The target is a DUF3572 domain-containing protein from Paracoccus.

Target sequence: MLSGERAKEIADNVLGFVAADQDMVQALLDVSGLEPGDLRQAVGRPEFAVFLLDFILLSDDRVLTFAQSQGIKPESVLYARDSLAHQGVGDMDG

Starting minibinder sequence: SRTEEAEKFLNKVIDEAPPDIEIFLLQLFLIFTLHKRGVPKEKVLELLENVIAAIKKEYGVKDDSETSKLFSMLLKTFREAN

Co-folded model of the target and the binder:
């Protein structure tokens, strides 16, 4: 249903949404258990986009606020996550 | 490359930063990552400038601090990138 290009766009928009909010970045560290140096390394890994989308999906408030900011339906966040997770499996095999 | 050099510089500053500004520097790193992912330069610049302005207001960052010098260097580096 959701194309890989659209899913990547949503993931990039989530990253911008998180990065613009100091409290959101702190929450990301808390949820992941990562130190800042570990997070900086993690962003370069292919599975980071799925992790970031999962972070948003853990909170109804995060999903709703993000979706409203983008003018998209909240369920599109889950669709993007699922699309990238299927691509990540294929990419990681490669 | 200029992107790799900027990333290494930012990582060093974050590793040495006091805890009270570390999250702010991480915000800048995440925005820089958007540039590496191909997000348009104009959008990345808008995010950088907005985050920098917000943190200066919230934390009272001094104009002559190492943090302020980092802001100037990141903005200059990014403006000079493609």
């Amino acid at each position: 249903m959701l194309s890989g290009e659209r899913a990547k766009e949503i993931a990039d928009n989530v990253l911008g949404f998180v990065a613009a909010d100091q409290d959101m970045v702190q929450a990301l560290l808390d949820v992941s258990g990562l130190e800042p140096g570990d997070l900086r390394q993690a962003v370069g890994r292919p599975e980071f986009a799925v992790f970031l989308l999962d972070f948003i999906l853990l909170s109804d408030d995060r999903v709703l606020t993000f979706a409203q900011s983008q003018g998209i339906k909240p369920e599109s966040v889950l669709y993007a996550r699922d699309s990238l997770a299927h691509q990540g499996v294929g990419d990681m095999d490669g | 490359s200029r992107t790799e050099e900027a990333e290494k510089f930012l990582n060093k500053v974050i590793d040495e930063a006091p805890p009270d500004i570390e999250i702010f520097l991480l915000q800048l790193f995440l925005i820089f990552t958007l540039h590496k992912r191909g997000v348009p330069k104009e959008k990345v610049l808008e995010l950088l400038e907005n985050v920098i302005a917000a943190i200066k207001k919230e934390y009272g960052v001094k104009d002559d601090s190492e943090t302020s010098k980092l802001f100037s260097m990141l903005l200059k580096t990014f403006r000079e990138a493609n």

Every statement about binding here rests on a prediction of the interface, with structures and outcomes alike computed rather than measured.

What does p.Phe24Gly, in the binder's second helix, do to the starting design?

Result: The modelled interface improves, and this variant becomes the current lead. Phe24 only grazes the target's Gln22, and glycine does the same. The aromatic ring appears dispensable, but the contacts do not explain why removing it helps.

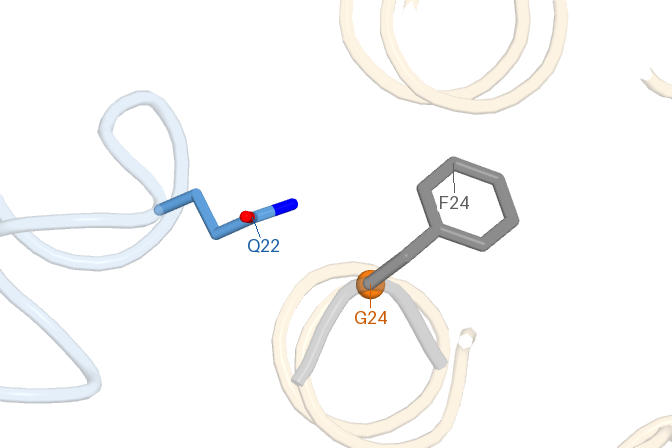
The p.Phe24Gly site, with the old side chain in gray, the new residue in orange and the target's Gln22 in blue. Only one of the repeated predictions is pictured each time, with dashes for its possible hydrogen bonds; the text counts only contacts that most of the models share.

How does the current lead respond to p.Glu7Asp in its first helix?

Result: The variant comes out behind in the prediction. The side chain shortens but keeps its negative charge, and neither version has a steady contact with the target. Elsewhere, binder Asn11 and Gln27 gain hydrogen bonds to target Arg40 and Gln22, respectively, which leaves the setback unexplained.

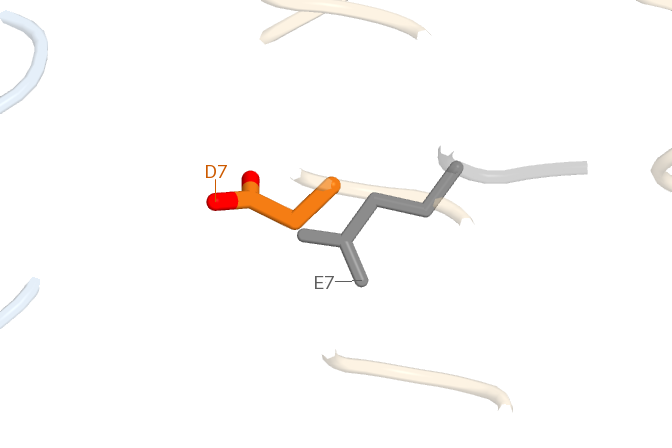
The p.Glu7Asp site, with no target residue near enough to draw.

What follows from p.Ile23Val in the second helix?

Result: The prediction is essentially unchanged, and the current lead keeps Ile23. Valine, also branched and hydrophobic but one carbon smaller, rests against target Gln22 and Val25 just as isoleucine does, which probably explains the tolerance. Binder Arg37 loses its backbone hydrogen bond to target Lys8, along with the close approach of their like charges.

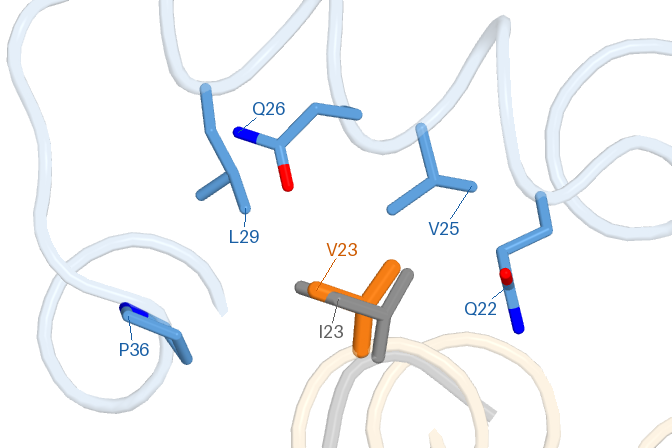
The p.Ile23Val mutation beside target Gln22, Val25, Gln26, Leu29 and Pro36.

How does p.Arg37Gln/p.Ile55Val, spanning the second and third helices, fare?

Result: The modelled interface deteriorates. Binder Arg37 forms a salt bridge with target Asp12, whereas neutral glutamine only brushes Asp12, Leu15 and Val43. Position 55 has no steady target contact either way. Binder Thr33 also loses its packing against target Leu15, while binder Leu30 picks up target Val43. This variant alone cannot assign the cost to either mutation.

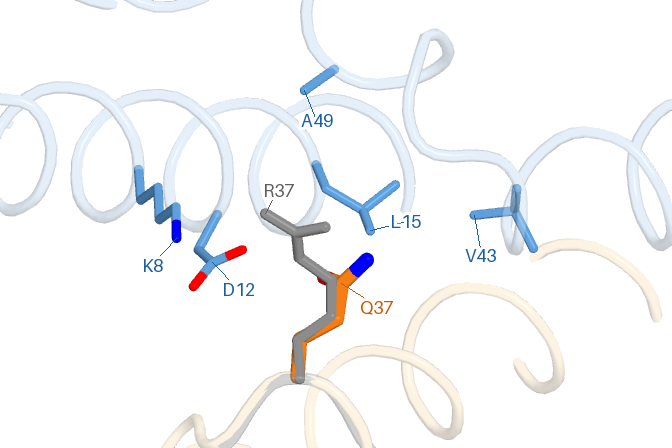
The p.Arg37Gln mutation among target Lys8, Asp12, Leu15, Val43 and Ala49.

What happens with p.Leu26Glu in the second helix?

Result: This variant falls behind the current lead in the prediction. Binder Leu26 lies against a hydrophobic patch formed by target Val25, Leu29, Pro36 and Leu39. Glutamate keeps Pro36 and makes a salt bridge with target Arg40, but gives up the rest of the patch. The new ion pair apparently does not repay the lost nonpolar packing.

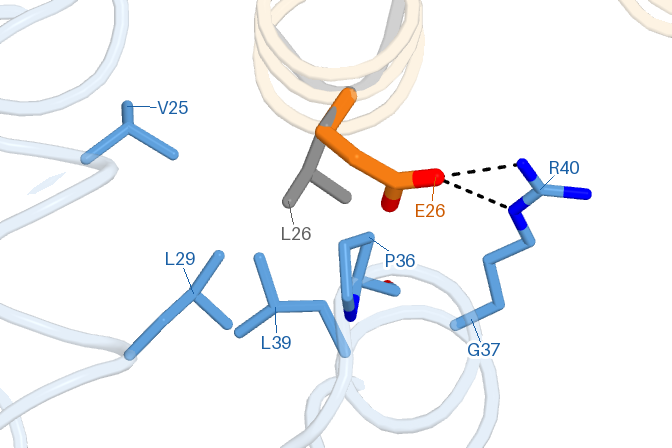
The p.Leu26Glu mutation with target Val25, Leu29, Pro36, Leu39 and Arg40.

Where does p.Ile14Gln, in the first helix, leave the design?

Result: It finishes about level in the prediction and is not carried forward. Binder Ile14 leans on target Arg40, while the polar glutamine hardly reaches it. That particular packing contact therefore seems to contribute little.

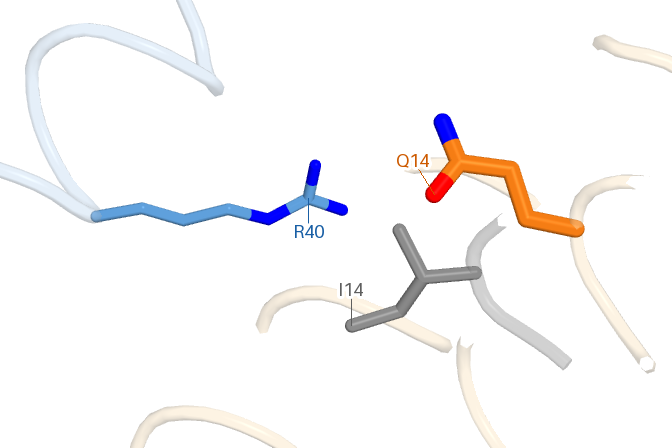
The p.Ile14Gln mutation next to target Arg40.

What is the effect of p.Phe29Trp/p.Leu30Lys, at adjacent positions in the second helix?

Result: The modelled interface deteriorates sharply. In the current lead, binder Phe29 sits against target Arg40 and Val43, and binder Leu30 against target Leu15 and Ala19. The variant cannot be placed reliably on the target, so its contacts are unknown. A bulkier ring, a charge facing a nonpolar surface, or both could be responsible.

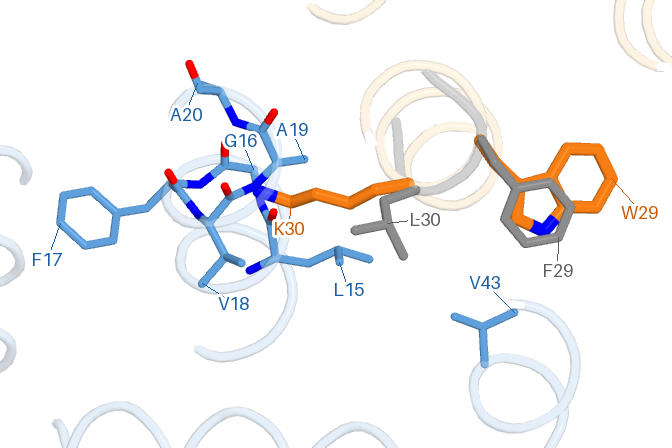
The p.Phe29Trp/p.Leu30Lys variant laid onto the earlier design's pose, near target residues including Leu15, Ala19 and Val43.

What does p.Leu30Gln do on its own?

Result: It comes out far behind in the prediction. Glutamine still meets target Ala19 but loses Leu15, and binder Leu26, a helical turn away, loses its contacts with target Val25, Leu29 and Leu39. A polar amide is probably a poor match for this hydrophobic surface, and the disturbance seems to spread along the helix.

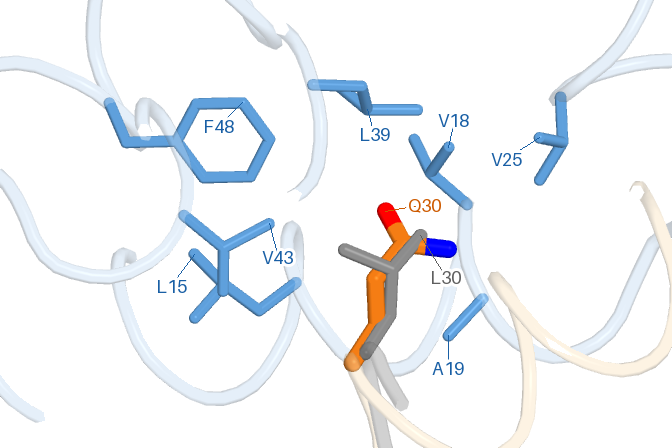
The p.Leu30Gln mutation amid target Leu15, Val18, Ala19, Val25, Leu39, Val43 and Phe48.

How does p.Gln27Phe, also in the second helix, compare with the current lead?

Result: The modelled interface deteriorates greatly. Binder Gln27 hydrogen-bonds to the backbone of target Ala19 and fits against Ala19 and Gln22. With phenylalanine, the prediction yields no trustworthy arrangement of the complex. The ring cannot make that hydrogen bond and may be too large for the space, either of which could account for the loss.

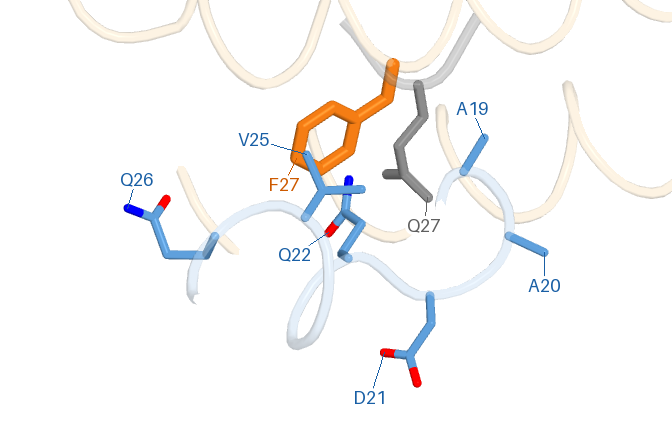
The p.Gln27Phe mutation with target Ala19, Ala20, Asp21, Gln22, Val25 and Gln26.

What comes of p.Ile55Val/p.Tyr59His, both in the third helix?

Result: The modelled interface holds roughly steady, and the current lead stays. Binder Tyr59 hydrogen-bonds to target Gln22, which histidine only skims, while position 55 again makes no lasting target contact. The hydrogen bond from position 59 looks expendable.

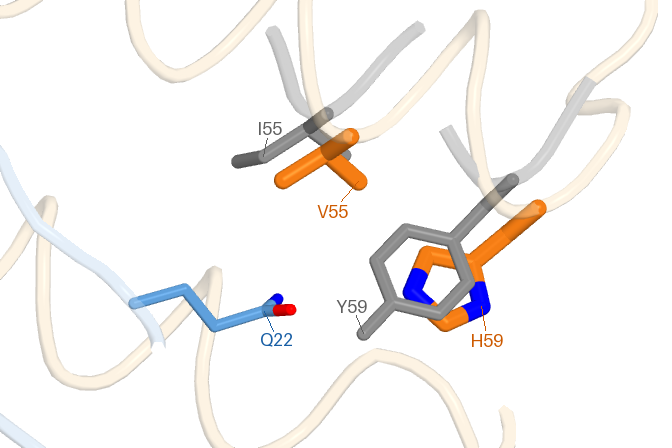
The p.Ile55Val/p.Tyr59His mutations, shown with target Gln22.

How does p.Leu34Phe/p.Tyr59Phe, in the second and third helices, turn out?

Result: The variant lands far behind in the prediction. Binder Leu34 contacts target Asp12 and Leu15, whereas phenylalanine shifts to Leu15 and Gly16. Binder Phe59 rests on target Gln22 without the former hydrogen bond. Binder Thr33 loses target Leu15, although binder Asn11 and Asp15 gain polar contacts with target Arg40. Since the previous variant tolerates losing the Tyr59 hydrogen bond, bulk at position 34 is the likelier cause, but neither mutation is tested alone.

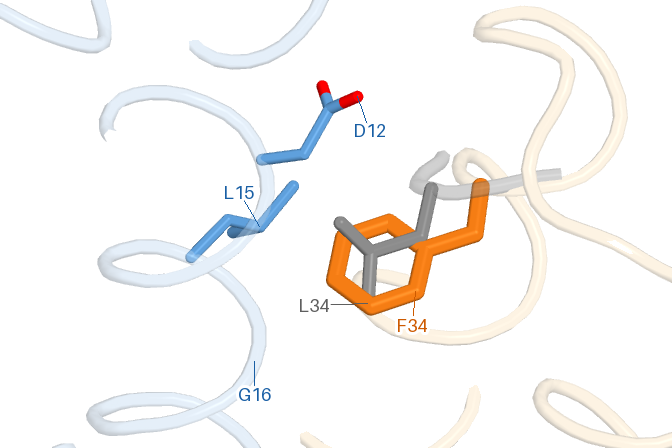
The p.Leu34Phe mutation beside target Asp12, Leu15 and Gly16.

What about p.Val39Tyr/p.Tyr59His, which alters a loop and the third helix?

Result: It comes out ahead in the prediction, and both mutations join p.Phe24Gly in the current lead. Binder Val39 touches target Asp12; the longer tyrosine keeps that contact and also packs against and hydrogen-bonds to target Asn13. Binder His59 has no steady target contact. Elsewhere, binder Asn11 and Asp15 gain polar links to target Arg40, and binder Leu47 meets target Ala20, while some packing on target Ala19 is lost. Tyrosine's reach and hydroxyl plausibly suit this polar spot, though the gain belongs to the pair.

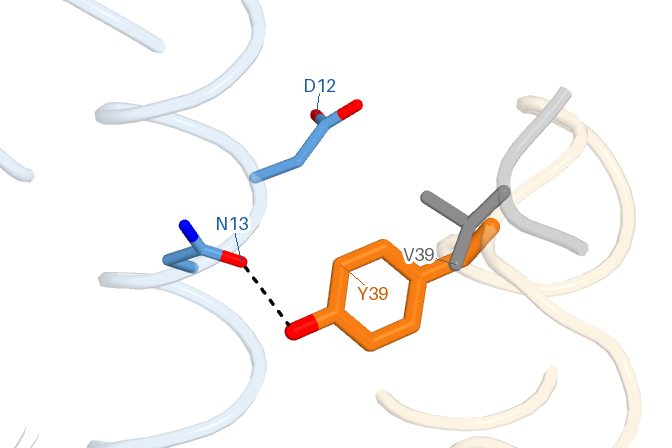
The p.Val39Tyr mutation next to target Asp12 and Asn13.

What happens when p.Ile23Met/p.Val51Met places methionines in the second and third helices?

Result: The modelled interface deteriorates. Binder Met23 retains isoleucine's contacts with target Gln22 and Val25 and adds Gln26. Binder Met51 settles against target Ala20, where valine only grazes Ala19. However, binder Asn11 and Asp15 lose their polar links to target Arg40, and binder Phe29 loses target Val43. The longer side chains may win local contacts at the expense of the fit elsewhere.

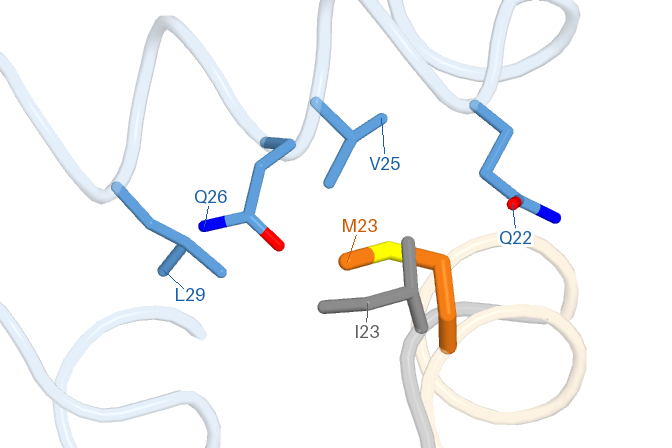
The p.Ile23Met mutation with target Gln22, Val25, Gln26 and Leu29.

How does p.Glu7Asp behave now that the current lead carries Tyr39 and His59?

Result: Once again it comes out behind in the prediction. Neither residue steadily contacts the target, so the interface offers no explanation. Aspartate generally favors helices less than glutamate does, and a less stable first helix would fit both results.

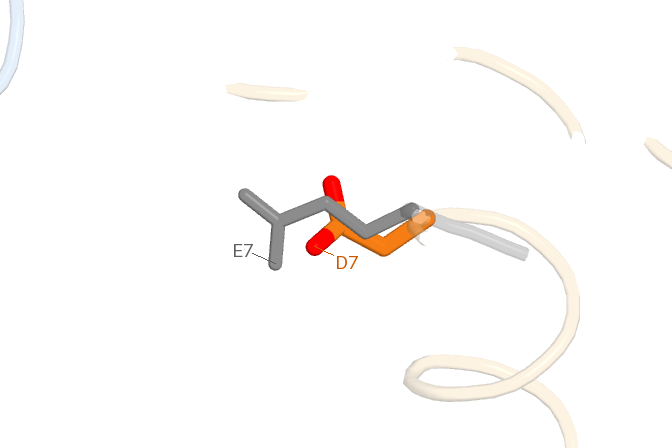
The p.Glu7Asp mutation, with no target residue within drawing range.

What is the outcome of p.Leu26Ala/p.Leu47Met, in the second and third helices?

Result: The modelled interface deteriorates by a wide margin. In the current lead, binder Leu26 presses against target Val25, Pro36 and Arg40, while alanine scarcely reaches Val25, Pro36 and Leu39. At binder position 47, methionine exchanges target Ala20 for Gly16. Contacts gained elsewhere do not rescue the variant. An underfilled hydrophobic patch would agree with the p.Leu26Glu result, although Met47 may share the blame.

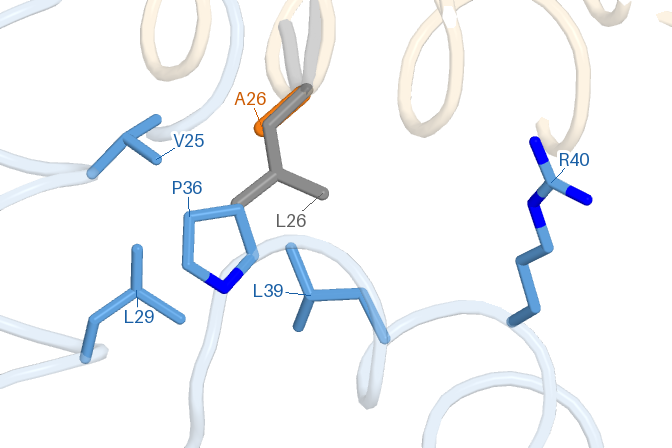
The p.Leu26Ala mutation facing target Val25, Leu29, Pro36, Leu39 and Arg40.

How does the design respond to p.Ser68Gly/p.Phe78Val in its fourth helix?

Result: The modelled interface improves, and the variant takes over as the current lead. Neither position has a steady target contact before or after, and the only new contact is between binder Ile31 and target Ala19. An indirect adjustment of the helical bundle is possible, but the contacts neither explain the gain nor separate the two mutations.

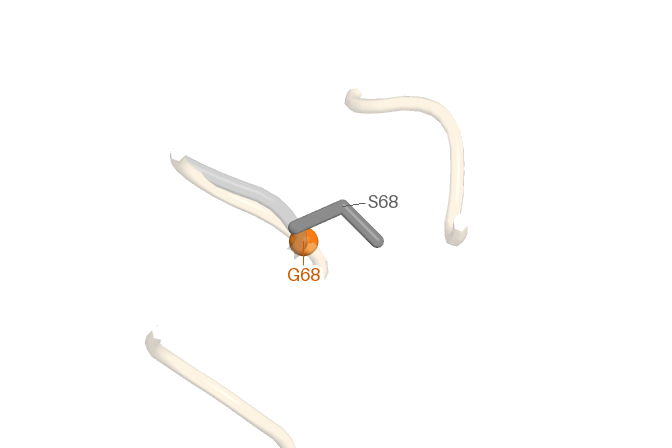
The p.Ser68Gly site, with no target residue close enough to show.

What does p.Arg37Gln do by itself in the current lead?

Result: The prediction barely moves, and Arg37 is retained. Glutamine gives up the salt bridge to target Asp12 and makes only glancing contact with Lys8, Asp12 and Leu15. The bridge thus seems unnecessary here. The earlier setback with p.Arg37Gln/p.Ile55Val may reflect that combination or the different lead, which lacks Tyr39 beside target Asp12.

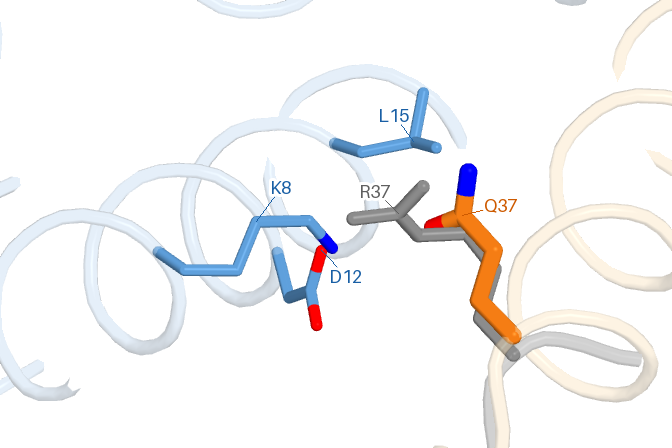
The p.Arg37Gln mutation near target Lys8, Asp12 and Leu15.

The best design overall carries p.Phe24Gly/p.Val39Tyr/p.Tyr59His/p.Ser68Gly/p.Phe78Val. It comes out far ahead of the starting design in the prediction, with a confidently modelled interface.

Final sequence: SRTEEAEKFLNKVIDEAPPDIEIGLLQLFLIFTLHKRGYPKEKVLELLENVIAAIKKEHGVKDDSETGKLFSMLLKTVREAN

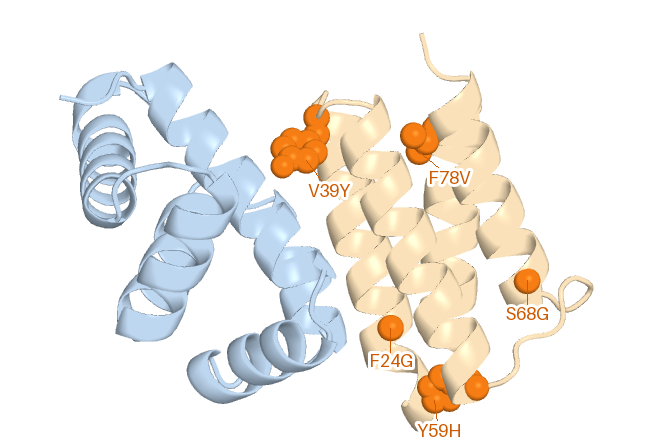
The whole final complex, with the target in pale blue, the binder in pale orange and the side chains that differ from the start as orange spheres.

Against this target, the predictions favor a binder whose second helix presents a well-fitted hydrophobic face. Binder Leu26 covers target Val25, Leu29, Pro36 and Leu39, and binder Leu30 covers target Leu15 and Ala19. Between them, binder Gln27 supplies a hydrogen bond to the backbone of target Ala19. Binder Phe29 and Leu34 extend this face, though the evidence against enlarging them comes only from paired mutations.

Around that core, the favored design has polar partners: binder Asn11 and Asp15 for target Arg40, and binder Tyr39 for target Asp12 and Asn13. The predictions leave some freedom at the binder's edges, tolerating glutamine at 14, valine at 23, histidine at 59 and, in the final design, glutamine at 37.

They disfavor a charge at binder position 26, a polar residue at 30, phenylalanine at 27 and probably a very small residue at 26. Extra contacts do not guarantee a better modelled interface, and positions with little or no target contact still matter: the predictions prefer glutamate to aspartate at 7, glycine to phenylalanine at 24, and Gly68 together with Val78.